# Designing a minibinder against chorismate pyruvate-lyase

An isoleucine just after the first residue of the chain marks this site on chorismate pyruvate-lyase from Methylophilaceae. It lies on an exposed strand, where the starting 75-residue minibinder met it with both a helix and a strand. None of these binders was made or assayed, so every structure and outcome is a computed prediction.

Target sequence: MIWLKSPTIKGHEFSWLTEEGSLTERLKKEFNDVKVEVIYEGLALEEKTDYIREVIIKSHDKSMIYAHTRLKMNDLEDAWICLKTLGQQSLANILFKDPQISRRSLLYRVCEPEDVLYKHLKSLGYMREEIIWMRQSEWERFGKILLLTEVFLPNLFNQR

Starting binder: DAALFEEALRIARELKRQLGYDNPEQERRGSTAVIELLDGSVIEHDVNPDKYFGSEAGFAELVRELAAKIREARQ

The predicted pose of the binder on its target:
């Protein structure tokens, strides 16, 4: 797998991809009627020791950003116990407010049509044949990793 | 090593695609690649599109540089 330390795209898209703060809060500032929808939360189908959470962030019912969170199930009992009460809230409410949490890395790539994630999102109707950027970050609390993957959907760059 | 060269070539081709030479919608911009090798080790390589993707000689240089890094990582 090949990742990039910076996206190769310029301009408005670059500023979104390299946003260091909450994407949800930025969406609320730039768009109307922003809502977070949990589309799946539970055990990973391919790895029963992993917990996943899938979220779609919408503006006026248009899908803007997809987020996928992954961590070890056991870490929900200690290092990442704060996630058990998250409910329908944005993960950013925890990640940016807890001083014990730090981001280790932020890497970028194009989401390729052969990727499982691309096919998954296409089957759900969130994209068609567009060039799709994604980023992935490792977040750490007490030595335990939460992996966050964020996909910047076509509506984000085609709005307004 | 033929296998080592083949891995370096595959990585070079993916880098060319990711940096937009095969995708006209992307602007040409360099980056640093973080590459997980087949044996699980990780290497980094600065990728300058003008240096590597403007000629066959530049691309061949990228393949040679990647092959050298892969060889070093497997010592």
């Amino acid at each position: 797998m090949i990742w990039l330390k910076s996206p190769t795209i310029k301009g408005h898209e670059f500023s979104w991809l390299t946003e260091e703060g909450s994407l949800t809060e930025r969406l609320k500032k730039e768009f109307n009627d922003v809502k977070v929808e949990v589309i799946y939360e539970g055990l990973a189908l391919e790895e029963k020791t992993d917990y996943i959470r899938e979220v779609i962030i919408k503006s006026h019912d248009k899908s803007m950003i997809y987020a996928h969170t992954r961590l070890k199930m056991n870490d929900l009992e200690d290092a990442w116990i704060c996630l058990k009460t998250l409910g329908q809230q944005s993960l950013a409410n925890i990640l940016f407010k807890d001083p014990q949490i730090s981001r280790r890395s932020l890497l970028y790539r194009v989401c390729e049509p052969e990727d499982v994630l691309y096919k998954h999102l296409k089957s759900l109707g969130y994209m068609r044949e567009e060039i799709i950027w994604m980023r992935q970050s490792e977040w750490e609390r007490f030595g335990k990793i939460l992996l966050l993957t964020e996909v910047f959907l076509p509506n984000l760059f085609n709005q307004r | 090593d033929a296998a080592l060269f083949e891995e370096a070539l595959r990585i070079a081709r993916e880098l060319k695609r990711q940096l937009g030479y095969d995708n006209p919608e992307q602007e040409r911009r360099g980056s640093t690649a973080v590459i997980e090798l087949l044996d699980g080790s990780v290497i980094e390589h600065d990728v300058n599109p003008d240096k590597y993707f403007g000629s066959e000689a530049g691309f061949a240089e990228l393949v040679r540089e990647l092959a050298a890094k892969i060889r070093e990582a497997r010592q």

All mutations were in the binder, each trial building on the best design so far.

## Trial 1: glycine 30 to leucine, threonine 32 to glutamate

Gly30, in a loop, grazed target Ser6. Thr32, on the first strand, made a backbone hydrogen bond with target Lys5 and packed against it. Predicted binding went sharply downward, and no reliable complex emerged. The loop may need glycine's flexibility, or the strand may prefer a branched threonine; the two effects were not separated.

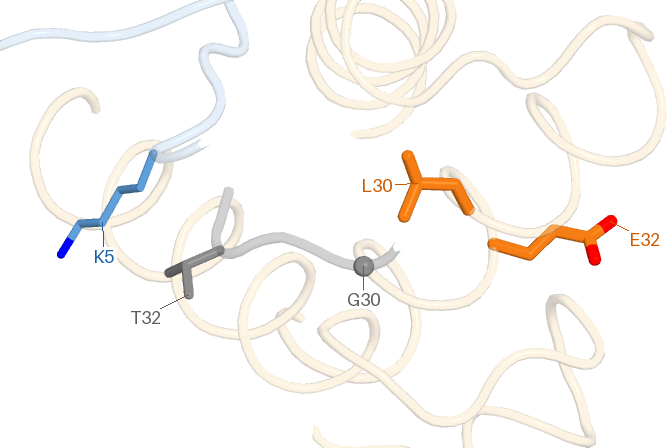
Glycine 30 to leucine and threonine 32 to glutamate, overlaid on the earlier pose near target Lys5, with old side chains gray, new ones orange and target residues blue. Only one of the repeated predictions is pictured each time, with dashes for its possible hydrogen bonds; the text follows the consensus of the predictions, so the two can differ.

## Trial 2: valine 47 to isoleucine

Val47, on the second strand, had no lasting target contact. Predicted binding was flat against the best design so far. Ile47 also stayed clear of the target, which probably explains the indifference, although binder Gln18 lost a hydrogen bond to target Val110.

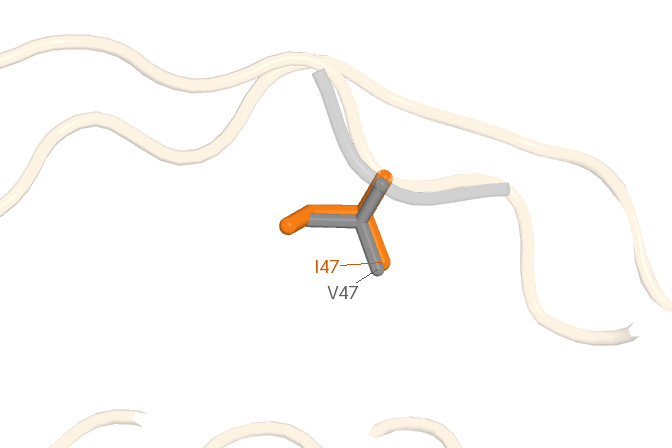
Valine 47 to isoleucine, with no target residue near enough to draw.

## Trial 3: isoleucine 11 to phenylalanine, valine 34 to proline

Ile11, on the first helix, packed against target Ile2. Val34, on the first strand, paired its backbone with target Trp3 and touched Lys5. In predicted binding, the variant was severely impaired, with no dependable pose. Proline lacks the amide hydrogen used in strand pairing, making it the likelier cause, though phenylalanine may have contributed.

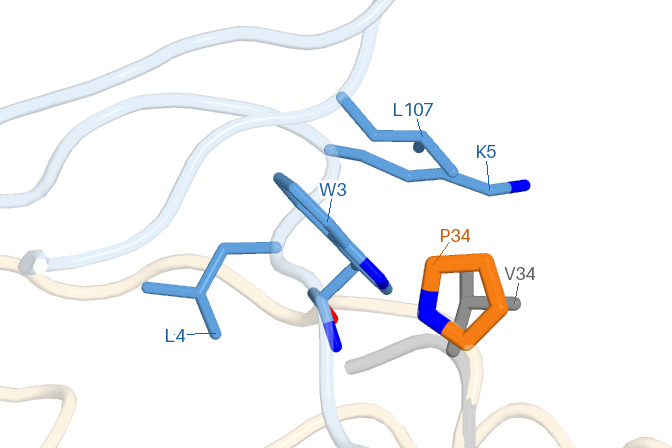
Valine 34 to proline, overlaid on the earlier pose beside target Trp3, Leu4, Lys5 and Leu107.

## Trial 4: alanine 33 to asparagine

Ala33, on the first strand, lightly touched target Ile2, Trp3 and Leu4. The variant was modelled as a badly compromised binder and could not be placed with confidence. This single mutation showed that a light contact can matter: a larger, polar side chain probably fits poorly in such close, hydrophobic surroundings.

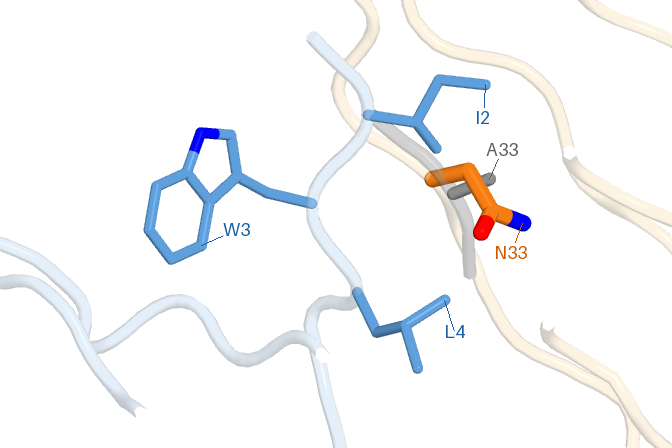
Alanine 33 to asparagine beside target Ile2, Trp3 and Leu4.

## Trial 5: arginine 17 to leucine, threonine 32 to tyrosine

Arg17, on the first helix, formed a salt bridge with target Glu112, while Thr32 paired with target Lys5. Judged against the best design so far, the pair conferred essentially no change in predicted binding. Leu17 only brushed Glu112, and Tyr32 kept both contacts with Lys5. The salt bridge seemed dispensable, unless opposing effects cancelled.

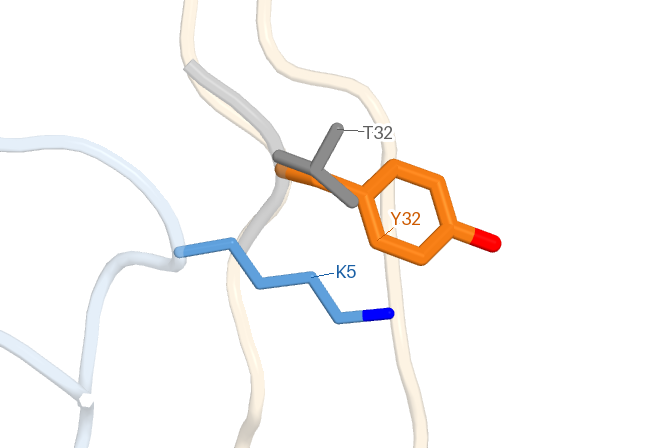
Threonine 32 to tyrosine beside target Lys5.

## Trial 6: isoleucine 11 to valine

Ile11 rested against target Ile2. The substitution was about neutral for predicted affinity. The shorter valine scarcely reached Ile2, suggesting that this contact contributed little.

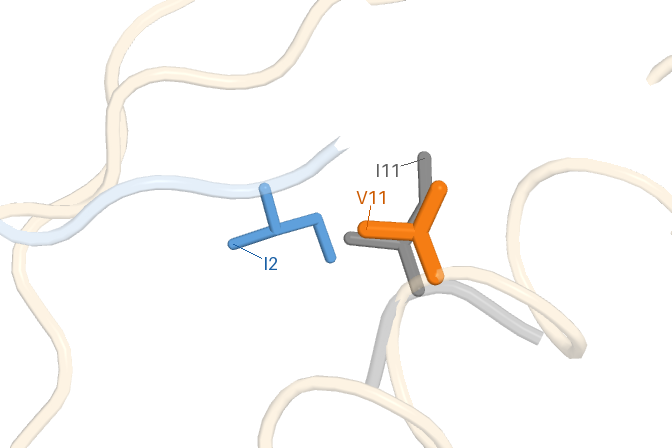
Isoleucine 11 to valine near target Ile2.

## Trial 7: glutamine 26 to tyrosine, serine 31 to valine

Gln26, on the second helix, packed against target Trp133. Ser31, on the first strand, touched target Leu4 and hydrogen-bonded to Ser6. Predicted binding moved upward, and both mutations were carried forward.

Tyr26 packed against target Thr8, Ile9 and Trp133, also hydrogen-bonding to the last. Val31 gave up serine's hydrogen bonds but packed against Leu4 and Ser6. Nearby, the backbones of binder Pro24 and Glu25 gained hydrogen bonds to target Lys10. The ring plausibly covered more surface while valine suited the strand, but neither can be credited alone.

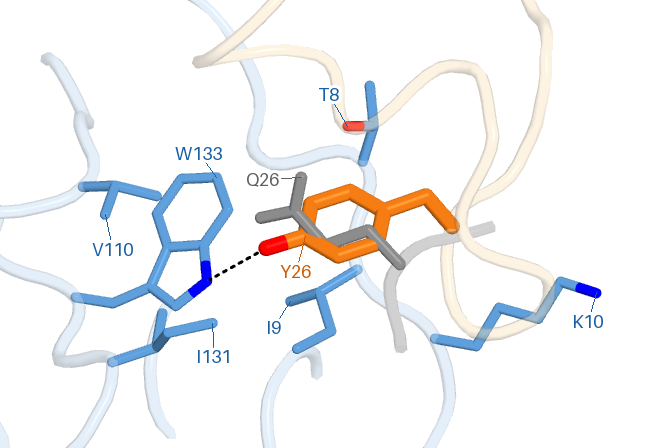
Glutamine 26 to tyrosine, with the old binder overlaid on the new pose, among target Thr8, Ile9, Lys10 and Trp133.

## Trial 8: alanine 33 to leucine, glutamate 36 to alanine

Ala33 sat lightly against the target's first strand, and Glu36 paired its backbone with target Met1. Predicted binding was far down against the best design so far. Leu33 packed against target Ile2, but Ala36 lost the pairing with Met1, and binder Val31 left target Ser6. Leucine's bulk may have pried the strands apart, although the loss of glutamate could also be responsible.

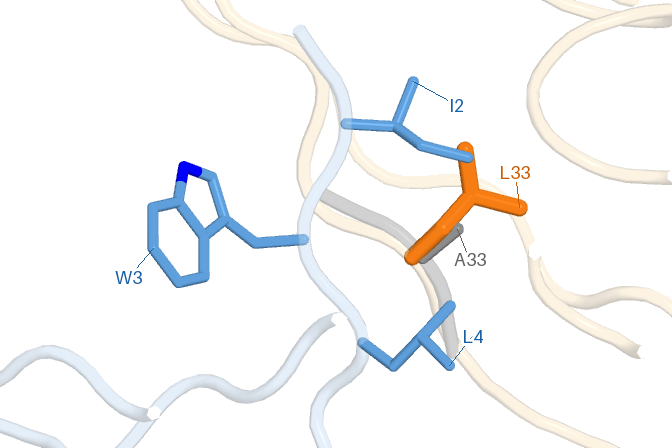
Alanine 33 to leucine beside target Ile2, Trp3 and Leu4.

## Trial 9: isoleucine 11 to tryptophan, glutamine 18 to leucine

Ile11 touched target Ile2. Gln18, on the same helix, packed against target Arg109 and Val110 and hydrogen-bonded to Glu112 and the Val110 backbone. In predicted binding, the variant was essentially unchanged.

Trp11 reached target Met1 and Ile2, and Leu18 also packed on Ile2. Glutamine's hydrogen bonds disappeared, as did the salt bridge from binder Glu14 to target Arg109 and the backbone bonds to Lys10. Added hydrophobic packing may have offset these polar losses.

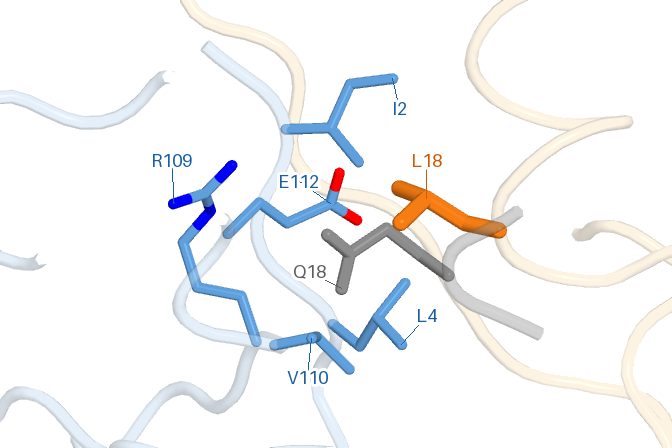
Glutamine 18 to leucine among target Ile2, Leu4, Arg109, Val110 and Glu112.

## Trial 10: valine 34 to isoleucine

Val34 paired with target Trp3 and packed against Lys5. The variant was modelled as a binder equivalent to the best design so far. Ile34 kept both contacts and reached target Leu107 without evident benefit. Both residues branch at the beta carbon, a shape that suits strands.

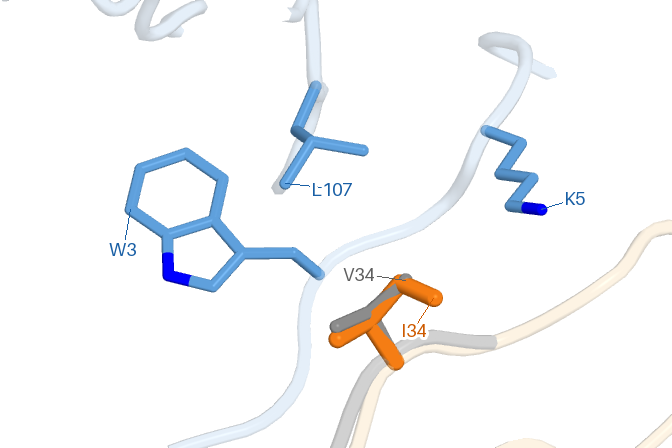
Valine 34 to isoleucine beside target Trp3, Lys5 and Leu107.

## Trial 11: threonine 32 to tyrosine

Thr32 still paired with and packed against target Lys5. Judged against the best design so far, tyrosine conferred diminished predicted binding. It kept the same contacts, so these did not explain the decline. Its apparent harmlessness in trial 5 may have depended on Leu17 or on the earlier residues at 26 and 31.

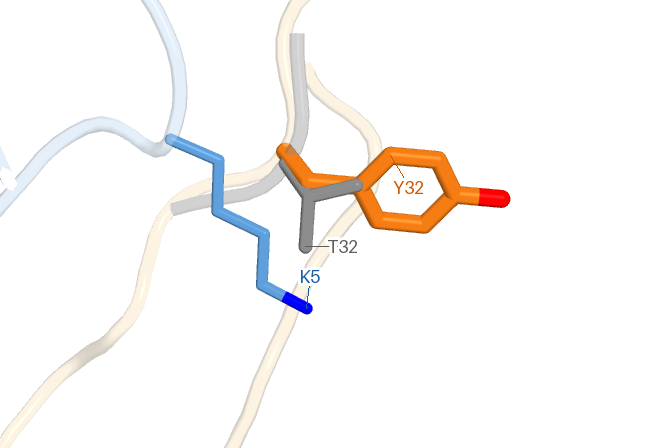
Threonine 32 to tyrosine next to target Lys5.

## Trial 12: aspartate 22 to serine

Asp22, in the loop after the first helix, had no persistent target contact. The substitution enhanced predicted affinity and was carried forward.

Ser22 hydrogen-bonded to target Thr8 and packed against it. Binder Glu14 and Gln18 gained contacts with target Ile2, and Tyr21 with Val110, while Ile11, Leu19 and Pro24 each lost one. A small, neutral hydroxyl is easier to bury than a carboxylate, which probably let the loop settle against the target.

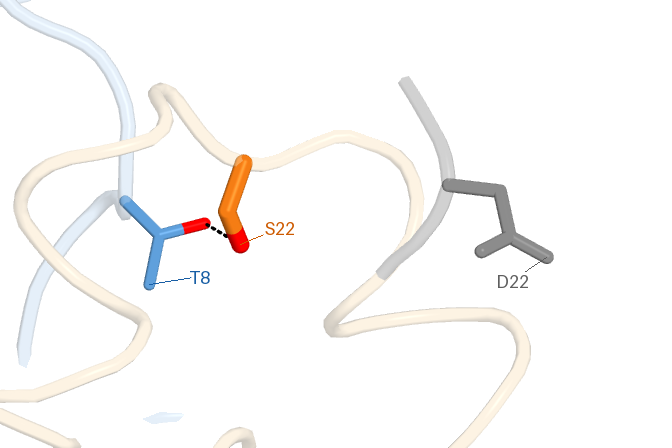
Aspartate 22 to serine, with the old binder overlaid on the new pose, beside target Thr8.

## Trial 13: tyrosine 21 to valine, valine 34 to isoleucine

Tyr21, ending the first helix, packed against target Val110, Glu112 and Ile131. Val34 paired with target Trp3 and now touched both Lys5 and Leu107. Predicted binding moved downward.

Ile34 preserved its contacts, but Val21 made no stable ones, and binder Ser22 lost its hydrogen bond to target Thr8. Since isoleucine had been neutral in trial 10, losing the aromatic ring was the likelier cause.

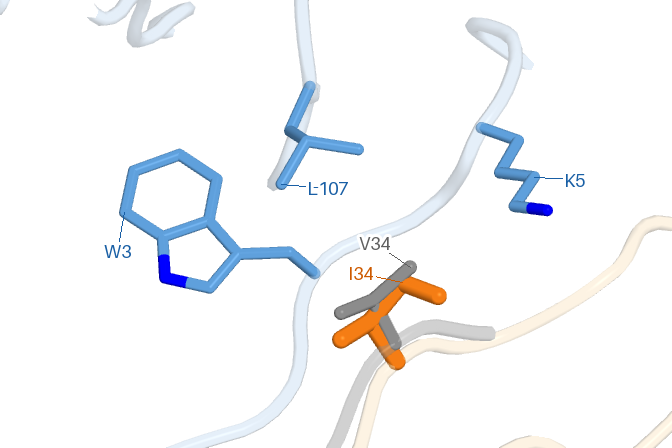
Valine 34 to isoleucine near target Trp3, Lys5 and Leu107.

## Trial 14: glutamate 14 to aspartate, alanine 33 to lysine

Glu14, on the first helix, packed against target Ile2, hydrogen-bonded to its backbone and formed a salt bridge with Arg109, despite lying near the like-charged Glu112. Ala33 grazed target Trp3 and Leu4. Predicted binding was far down, leaving no trustworthy pose. Aspartate may have been too short, but lysine fitted a pattern: every enlargement of position 33 had accompanied a large decline.

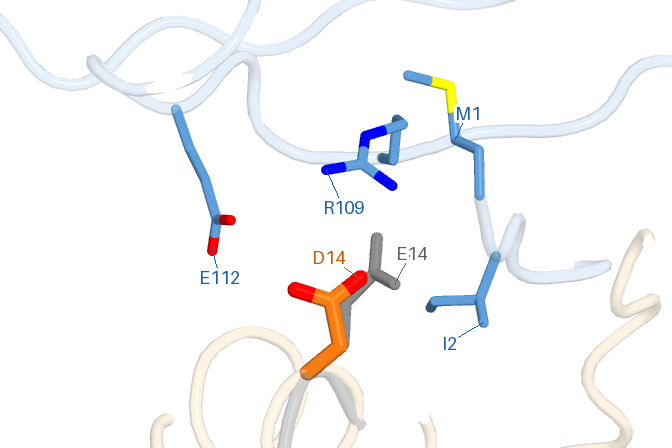
Glutamate 14 to aspartate, overlaid on the earlier pose near target Met1, Ile2, Arg109 and Glu112.

## Trial 15: valine 34 to threonine

Val34 paired with target Trp3 and lay against Lys5 and Leu107. In predicted binding, the variant was about unchanged. Thr34, also beta-branched, lost the packing but kept the backbone bond, suggesting that strand geometry mattered more than hydrophobicity here.

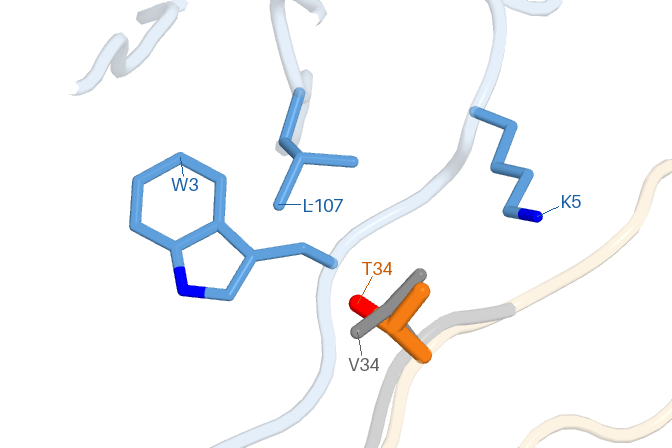
Valine 34 to threonine beside target Trp3, Lys5 and Leu107.

## Trial 16: arginine 17 to asparagine, valine 34 to methionine

Arg17 held its salt bridge to target Glu112, and Val34 its contacts with Trp3, Lys5 and Leu107. The variant was modelled as a severely compromised binder with no credible pose. Asparagine is a poor helix former, and methionine lacks beta branching; either could have unsettled the interface.

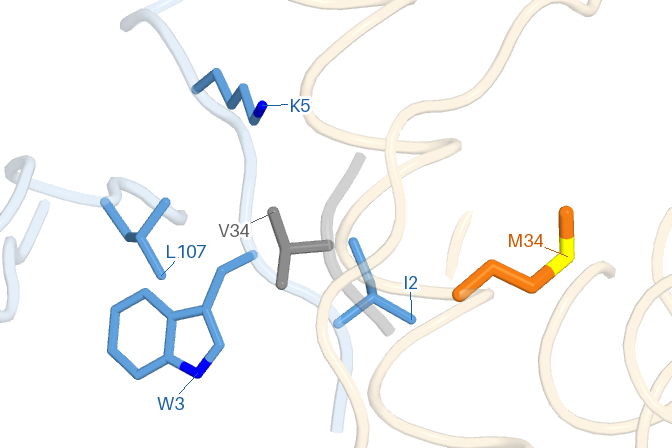
Valine 34 to methionine, overlaid on the earlier pose near target Ile2, Trp3, Lys5 and Leu107.

## Trial 17: glutamate 25 to aspartate, valine 31 to tyrosine

Glu25, on the second helix, formed a salt bridge with target Lys10, and Val31 packed against target Leu4, Ser6 and Thr8. Judged against the best design so far, the pair conferred no appreciable change in predicted binding.

Asp25 lost the bridge, Tyr31 retained only Thr8, and binder Ser22 and Asn23 let go of that residue. New contacts from binder Leu19, Tyr21 and Glu27 to target Leu4, Thr8 and Lys10, respectively, may have compensated.

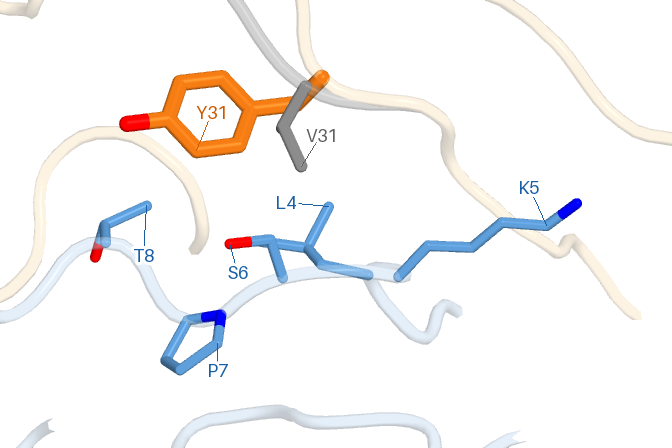
Valine 31 to tyrosine beside target Leu4, Lys5, Ser6, Pro7 and Thr8.

## The final design

The best design came from trial 12 and carried aspartate 22 to serine, glutamine 26 to tyrosine and serine 31 to valine. Its interface was modelled confidently, and its predicted binding was far better than the starting binder's.

Final binder: DAALFEEALRIARELKRQLGYSNPEYERRGVTAVIELLDGSVIEHDVNPDKYFGSEAGFAELVRELAAKIREARQ

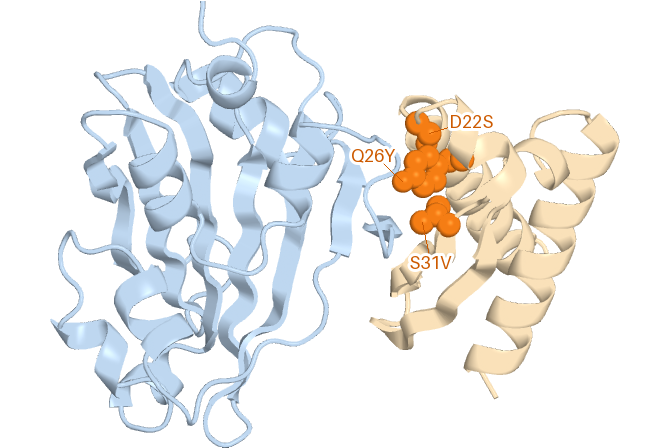
The final complex, with the target pale blue, the binder pale orange and side chains that differ from the start as orange spheres.

## What this target wants from a binder

The predictions favor a binder strand whose positions 32, 34 and 36 pair with target Lys5, Trp3 and Met1. They favor threonine at 32, a small alanine at 33, and a beta-branched residue at 34.

Along the target loop around Thr8, they favor a small, neutral hydrogen-bonding residue at binder position 22, and tyrosine at 26 together with valine at 31. On the first helix, an aromatic residue at 21 appears useful against target Val110 and Ile131. Binder Glu14, Arg17 and Gln18 complement target Arg109 and Glu112, though some of these polar contacts seemed exchangeable, and position 11 tolerated different sizes.

The models argue most consistently against enlarging position 33. Proline or methionine at 34, and leucine at 30 with glutamate at 32, also warrant caution, although each appeared only in a double mutant.